Client: Which surface of the target, an acyl carrier protein from Lactobacillaceae, does this nanobody cover? Here is the target: MTRAEIFDKIADIIADRFETDRDQINEQLNFKKDLDADSIDFVEFVLELEDTFNAEISDEDAEKLMTVGEVVDYIVAHQTEDK

And the starting binder: EVQLVESGGGLVQAGDSLRLSCTASGRIDSRDPMAWFRQAPGKEREFVSVIYRRLSGTDYADSVRGRFSISADSAKNTVYLQMNSLKPEDTAVYYCAVDTNPYYRGYLSESAYDHWGQGTQVTVSS

Computed backbone of the complex, before any changes:
Amino acid sequence: MTRAEIFDKIADIIADRFETDRDQINEQLNFKKDLDADSIDFVEFVLELEDTFNAEISDEDAEKLMTVGEVVDYIVAHQTEDK
Amino acid sequence: EVQLVESGGGLVQAGDSLRLSCTASGRIDSRDPMAWFRQAPGKEREFVSVIYRRLSGTDYADSVRGRFSISADSAKNTVYLQMNSLKPEDTAVYYCAVDTNPYYRGYLSESAYDHWGQGTQVTVSS
């Protein structure tokens, strides 16, 4: 998947989960500061990312992902080829 | 197939504490939510608490928030519900549940969970 495609999928997930307008989602968006995500919101988001992208995101790595752009970069760097 | 066995129920007085355990007989993925529900006589089964064993993700029904605490021991395939400051209105059969094919949404709904224990009775007398 291209970086643009990865961003679009992540943004769609965020818009749906956090009831946020798609056009307000950019790479600088912060999950805790801008979306007021609690622990259950964040863990469910991470798990949906794992399923969507067929990825394994350790708790240690997930705890470092503060913004949408960081998540996109992480997925780009760790993606397996779709089959 | 996953089987869930609850234990720790009993008869206690108002203000007492009780700890429930739920042990799975099969391997449960750390990404699968596990929950406690309860059903009081004449009432619908209601959500109590949920845990993901990832990222310390937990939630509670408002009626128990601050009194109950959910935790897990992944090595023992066990989830616990610590119930403090128990009230007569906490009297119910408590059920453990897991969703082994999660969509990571709707964890408050009993329909989200595909495996259930037999339940353990908790009775709180005044």

Consultant: A mostly helical patch, where the target's Ile40, Phe42, Val43, Val46 and Leu47 lie among acidic residues such as Glu44, Glu48, Glu50 and Asp59. Numbering is sequential along each chain, not an antibody scheme. All structures and effects here come from comparing computed models, not from measurement.

Client: The binder's Leu55, in CDR2, rests against the target's Phe42, Val43, Val46, Asp59, Ala62 and Glu63, with a backbone hydrogen bond to that Asp59. True or false: the Leu55 to Asn mutant and the starting design bind about equally?

Consultant: False; predicted binding is far worse. The mutant finds no reliable placement, probably because a polar amide suits this largely greasy pocket poorly.

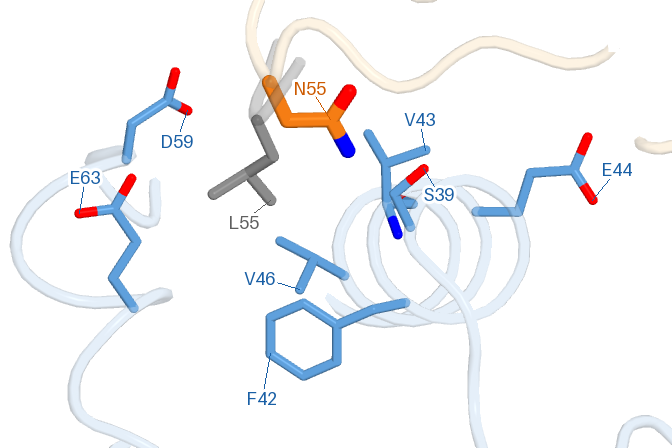
Leu55 to Asn, overlaid on the earlier pose near the target's Phe42, Val43, Val46 and Asp59, with the old side chain gray, the new orange and target residues blue. Here and below, any dashes link polar atoms that lie close in one sampled model; some don't hold up in repeat predictions, and the text doesn't count them.

Client: The binder's Tyr103, in CDR3, only grazes the target's Arg17. Is Tyr103 to Ser favourable or unfavourable?

Consultant: Favourable in the model, and it becomes the running best. Serine makes no lasting target contact, so the contacts don't explain the gain.

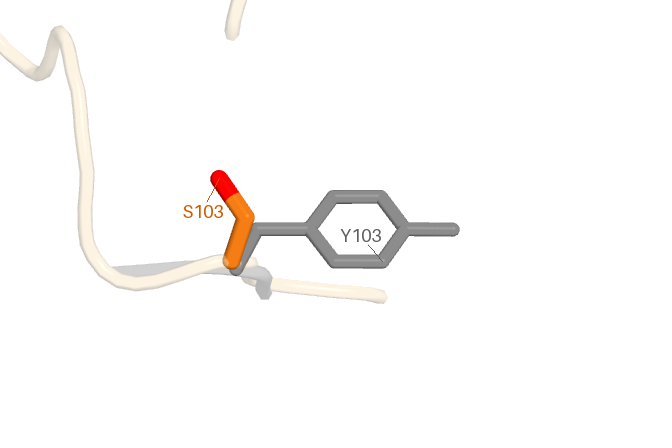
Tyr103 to Ser, with no target residue close enough to draw.

Client: The binder's Tyr52, in CDR2, lies against the target's Ile40, Val43, Glu44 and Leu47 and hydrogen-bonds to Glu44. Would Tyr52 to Leu make the binder better?

Consultant: Probably not; it looks far worse, and the model cannot place it with confidence. Leucine is hydrophobic, but apparently cannot replace a broad ring tipped with a hydroxyl.

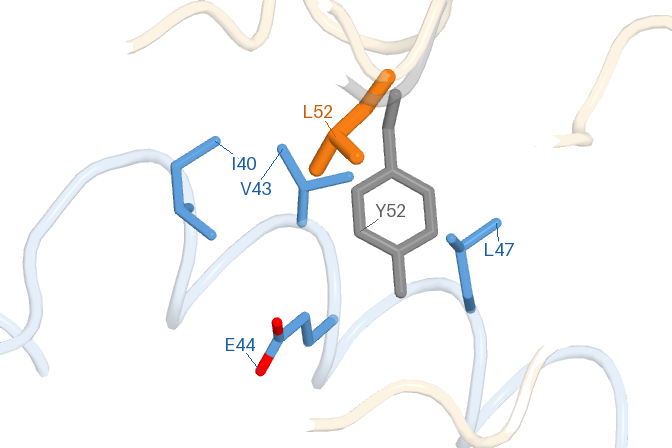
Tyr52 to Leu, beside the target's Ile40, Val43, Glu44 and Leu47.

Client: The binder's Pro33, in CDR1, has no stable target contact. Predict the consequence of Pro33 to Ala for engagement.

Consultant: Probably weaker engagement. Alanine makes no stable contact either, although the binder's Tyr104 gains packing and a hydrogen bond with the target's Asp51. Proline's rigidity may support the loop, but the contacts don't show that.

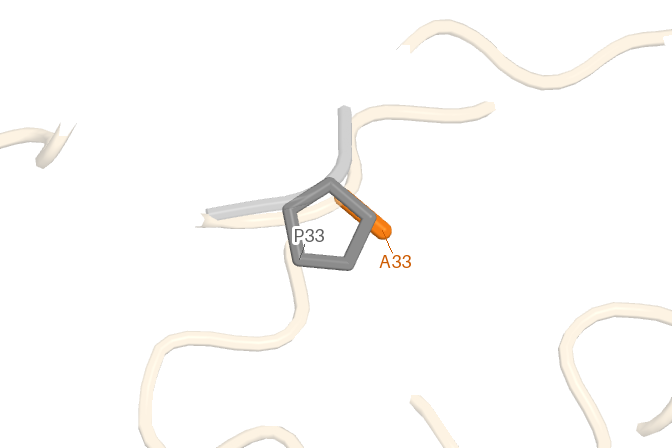
Pro33 to Ala, with no target residue within drawing range.

Client: The binder's Gly57, in CDR2, brushes the target's Ser39, Ile40 and Val43. Would Gly57 to Ala bind any differently from the running best?

Consultant: Yes, more strongly by prediction, so it joins Ser103 in the running best. Alanine packs against all three, though the binder's Tyr107 loses contact with the target's Glu44. The added methyl probably fills a small gap.

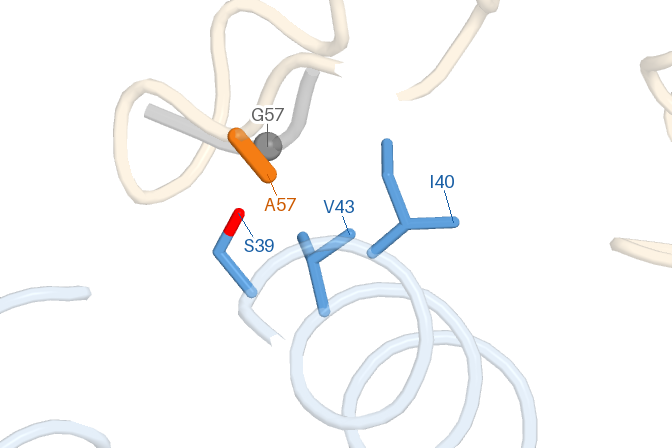
Gly57 to Ala, beside the target's Ser39, Ile40 and Val43.

Client: How would Leu55 to Lys, replacing the leucine in the target's Phe42, Val43 and Val46 pocket, change engagement?

Consultant: It greatly weakens predicted engagement. Lysine touches the target's Val43 and Leu47, forms salt bridges with its Glu50 and Asp59, and hydrogen-bonds to its Ile57 backbone. Meanwhile the binder's Arg54 loses its bridge to that Asp59. Lysine seems to abandon the pocket and compete for its neighbour's partners.

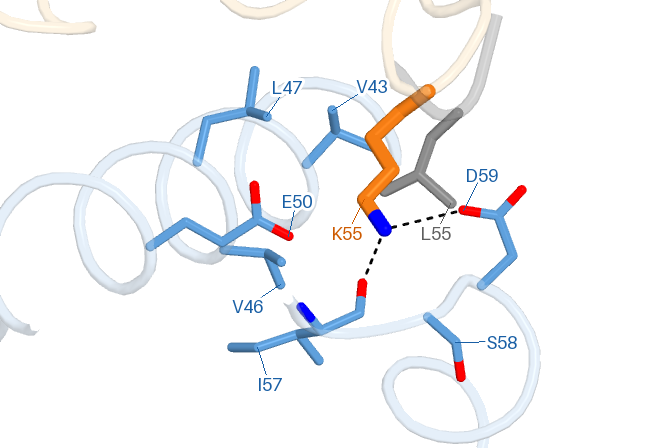
Leu55 to Lys, with the old binder overlaid on the new pose, near the target's Val43, Leu47, Glu50, Ile57 and Asp59.

Client: Leu55 to Ile puts an isomer in that same pocket. True or false: this mutant and the running best bind about equally?

Consultant: False; it is expected to bind far worse. Isoleucine keeps only the target's Val43 and Asp59, and the binder's Tyr52 and Ala57 each lose a contact. Shape evidently matters alongside greasiness: branching nearer the backbone may prevent a deep fit.

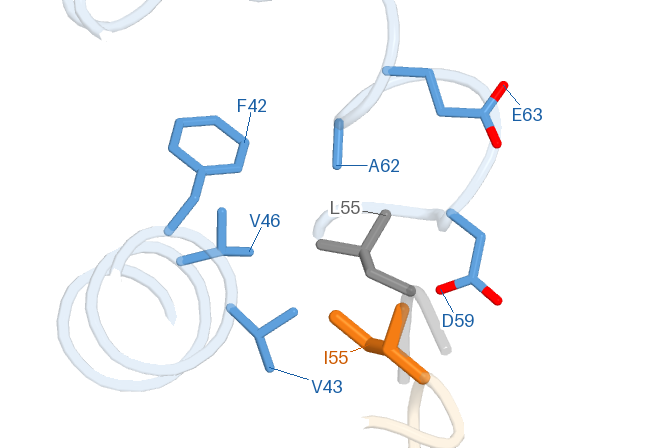
Leu55 to Ile, among the target's Phe42, Val43, Val46, Asp59, Ala62 and Glu63.

Client: Is Tyr52 to Asn, replacing the ring that spans the target's Ile40, Val43, Glu44 and Leu47, favourable or unfavourable?

Consultant: Very unfavourable, the model says. Asparagine touches only Val43, and the binder's Leu55 loses the target's Val46. The amide is probably too short to cover the patch or reach Glu44.

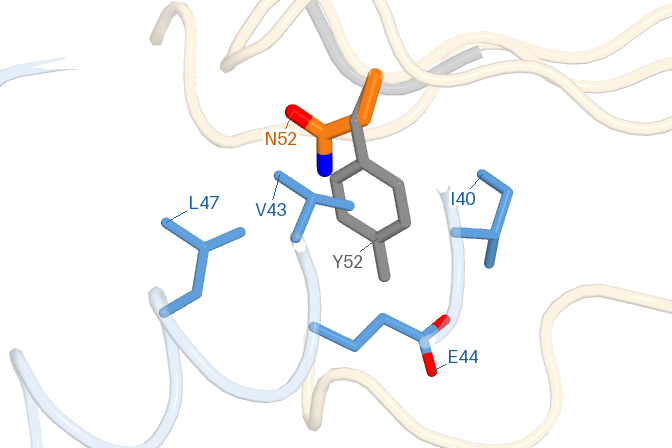
Tyr52 to Asn, facing the target's Ile40, Val43, Glu44 and Leu47.

Client: The binder's Tyr104, in CDR3, contacts the target's Glu44, Leu47 and Glu48 and makes a backbone hydrogen bond to its Arg17. Would Tyr104 to Ile make the binder better?

Consultant: Probably not; it looks worse. Isoleucine holds none of those contacts. The ring's reach and flat face may be what keeps this part of the loop on the target.

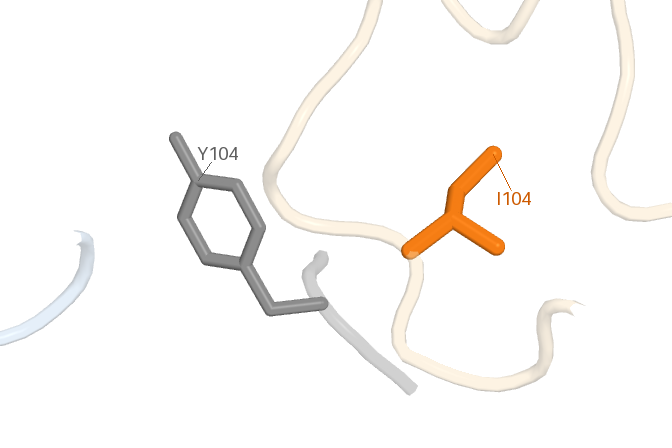
Tyr104 to Ile, with the old binder overlaid on the new pose and no target residue near enough to draw.

Client: Predict the consequence of Tyr52 to Ser, at the tyrosine covering the target's Val43 and Leu47 and bonding to its Glu44.

Consultant: Probably much weaker engagement, with no dependable binding pose. Serine retains a hydroxyl, but presumably holds it too far from Glu44 and leaves the hydrophobic surface bare.

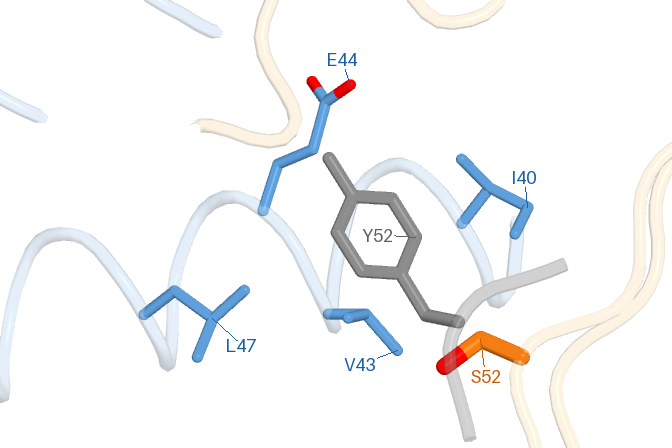
Tyr52 to Ser, opposite the target's Ile40, Val43, Glu44 and Leu47.

Client: Tyr52 to Phe removes only the hydroxyl that bonds to the target's Glu44. Would it bind any differently from the running best?

Consultant: Yes, more weakly in the prediction, though the drop is milder than with leucine, asparagine or serine. The ring keeps all its packing partners but loses the hydrogen bond, suggesting that ring and hydroxyl both contribute.

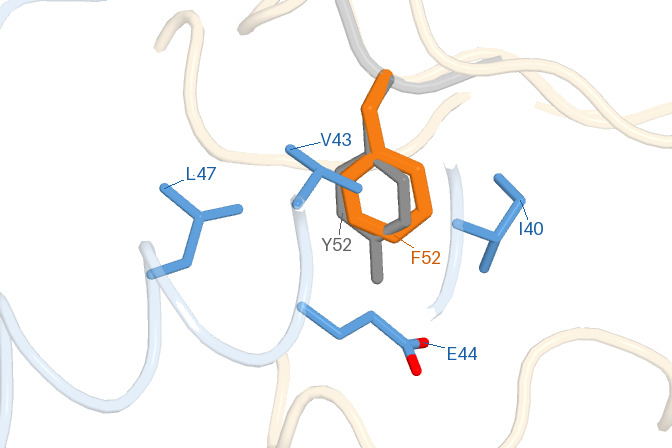
Tyr52 to Phe, against the target's Ile40, Val43, Glu44 and Leu47.

Client: How would Tyr104 to Asp, replacing the ring against the target's Glu44, Leu47 and Glu48, change engagement?

Consultant: It weakens modelled engagement. Aspartate makes no lasting contact, and the binder's Arg105 loses its packing with the target's Arg17 and its salt bridge to Glu48. Nearby glutamates may repel the acid, but isoleucine also falls short, so the missing ring is the likelier common cause.

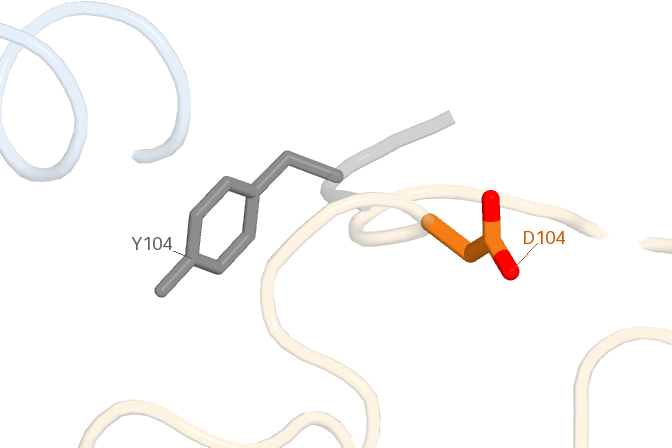
Tyr104 to Asp, with the old binder overlaid on the new pose and no target residue in drawing range.

Client: The binder's Arg54, in CDR2, forms salt bridges with the target's Glu50 and Asp59, touches its Leu47 and hydrogen-bonds to its Ile57 backbone. True or false: the Arg54 to Asn mutant and the running best bind about equally?

Consultant: False; computed binding is far worse, and no convincing pose emerges. A short, neutral side chain probably cannot tie those acids together as a long, positive one does.

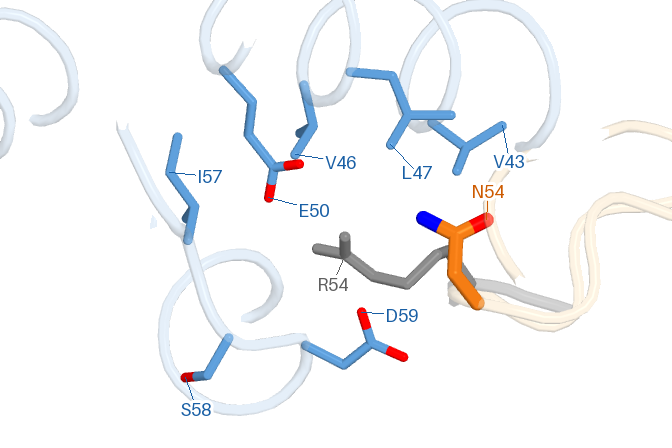
Arg54 to Asn, overlaid on the earlier pose near the target's Leu47, Glu50, Ile57 and Asp59.

Client: The binder's Pro102, in CDR3, has no consistent target contact. Is Pro102 to Gly favourable or unfavourable?

Consultant: Favourable by prediction, and it joins Ser103 and Ala57 in the running best. Glycine only skims the target's Asp51, which hardly explains the gain. Extra flexibility may help the loop settle.

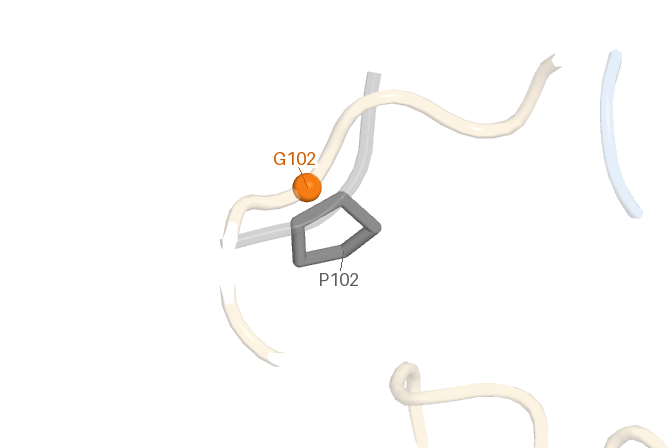
Pro102 to Gly, with no target residue near enough to show.

Client: With Gly102 in place, the binder's Leu55 still fills the target's Phe42, Val43 and Val46 pocket. Would Leu55 to Asn make this binder better?

Consultant: Probably not; it looks far worse here too. Asparagine touches only Val43, while the binder's Arg54 shifts from the target's Leu47 to Val43 and its Ala57 loses Val43. Leucine's fit seems to position its neighbours as well.

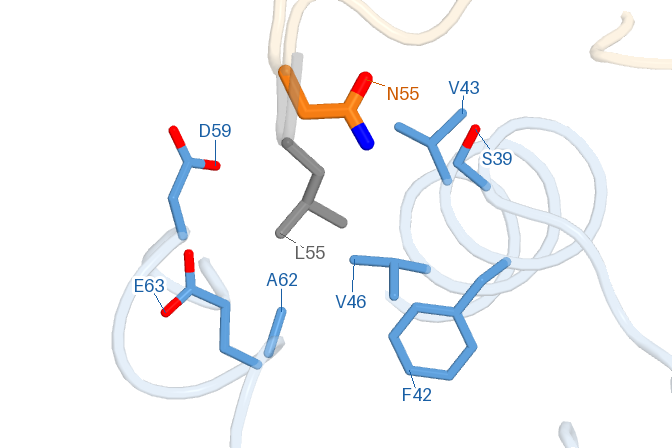
Leu55 to Asn, near the target's Phe42, Val43, Val46, Asp59, Ala62 and Glu63.

Client: The binder's Tyr52 likewise still hydrogen-bonds to the target's Glu44. Predict the consequence of Tyr52 to Phe in this background.

Consultant: Probably weaker engagement. Again the packing survives and the hydrogen bond goes, which supports a role for the hydroxyl.

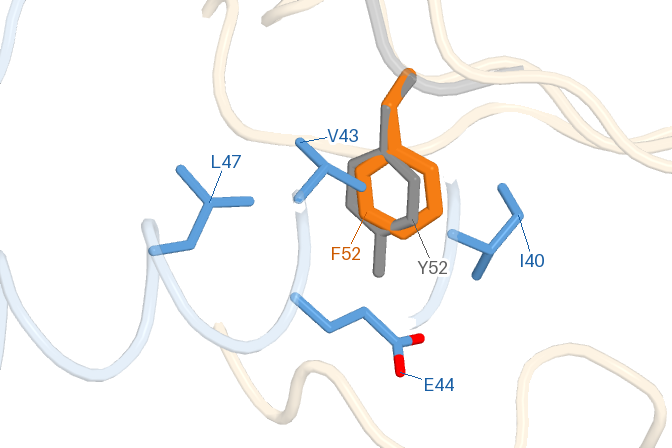
Tyr52 to Phe, alongside the target's Ile40, Val43, Glu44 and Leu47.

Client: The binder's Thr58, in CDR2, makes a backbone hydrogen bond to the target's Ser39. Would Thr58 to Met bind any differently from the running best?

Consultant: No, essentially no differently in the model, so threonine stays. Methionine lacks that bond and only brushes the target's Ser39 and Ile40. Either the bond matters little or these light contacts offset its loss.

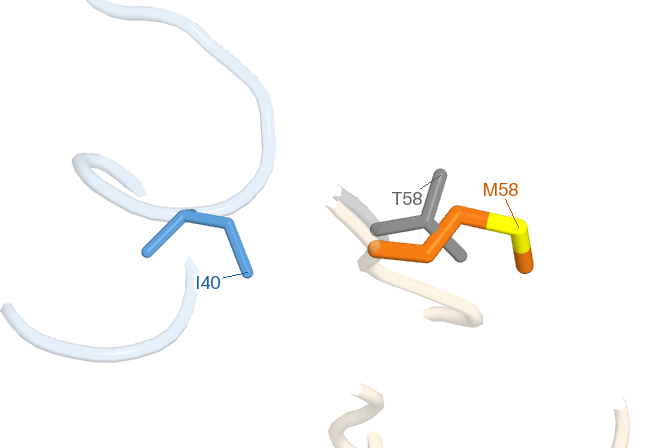
Thr58 to Met, near the target's Ile40.

Client: The binder's Ser30, in CDR1, makes no persistent target contact. How would Ser30 to Asp change engagement?

Consultant: It leaves predicted engagement about unchanged, and serine stays. Aspartate makes no persistent contact either, so its charge is probably too remote from the target's acids to matter.

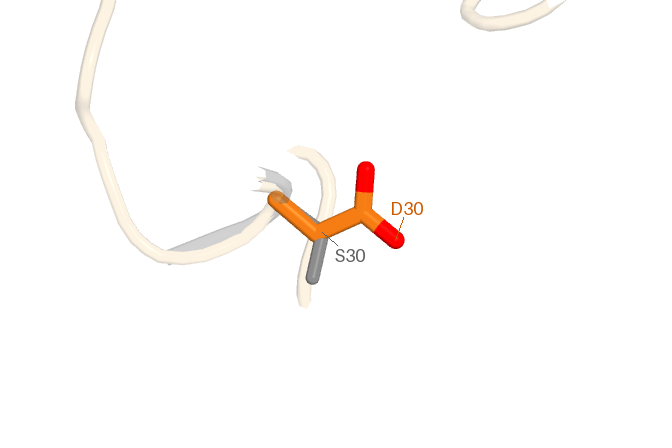
Ser30 to Asp, with no target residue close enough to appear.

Client: Which design comes out best overall?

Consultant: The one carrying Gly57 to Ala, Pro102 to Gly and Tyr103 to Ser. It is predicted to bind far better than the start, with a confidently modelled interface. Its sequence: EVQLVESGGGLVQAGDSLRLSCTASGRIDSRDPMAWFRQAPGKEREFVSVIYRRLSATDYADSVRGRFSISADSAKNTVYLQMNSLKPEDTAVYYCAVDTNGSYRGYLSESAYDHWGQGTQVTVSS

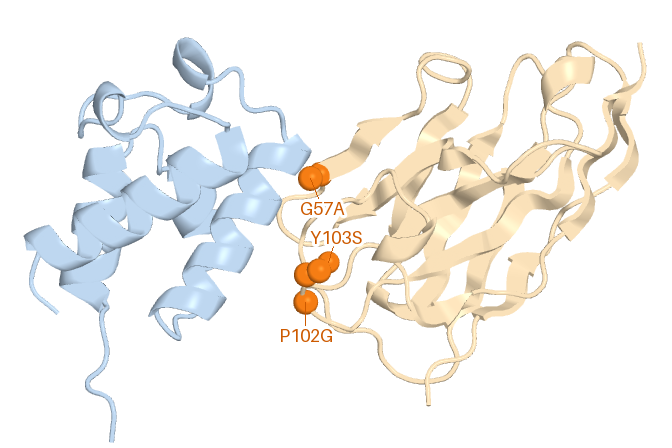
The final complex, with the target pale blue, the binder pale orange and side chains that differ from the start as orange spheres.

Client: What does this target want from a binder?

Consultant: The predictions favor a closely fitted CDR2. That means tyrosine at binder position 52, covering the target's hydrophobic patch and bonding to its Glu44; arginine at 54, bridging the target's Glu50 and Asp59; leucine at 55, filling the pocket; and alanine over glycine at 57.

In CDR3 they favor tyrosine at 104, with glycine at 102 and serine at 103 for less clear reasons. The binder's Arg105 pairs with the target's Asp16 and Glu48, though no mutant tests it directly. Positions 30 and 58 tolerate the substitutions tried.

They argue against losing the tyrosines at 52 and 104, Arg54 or Pro33, and against polar, charged or differently branched replacements for Leu55. Even on this acidic surface, new salt bridges are not predicted to make up for an emptied pocket.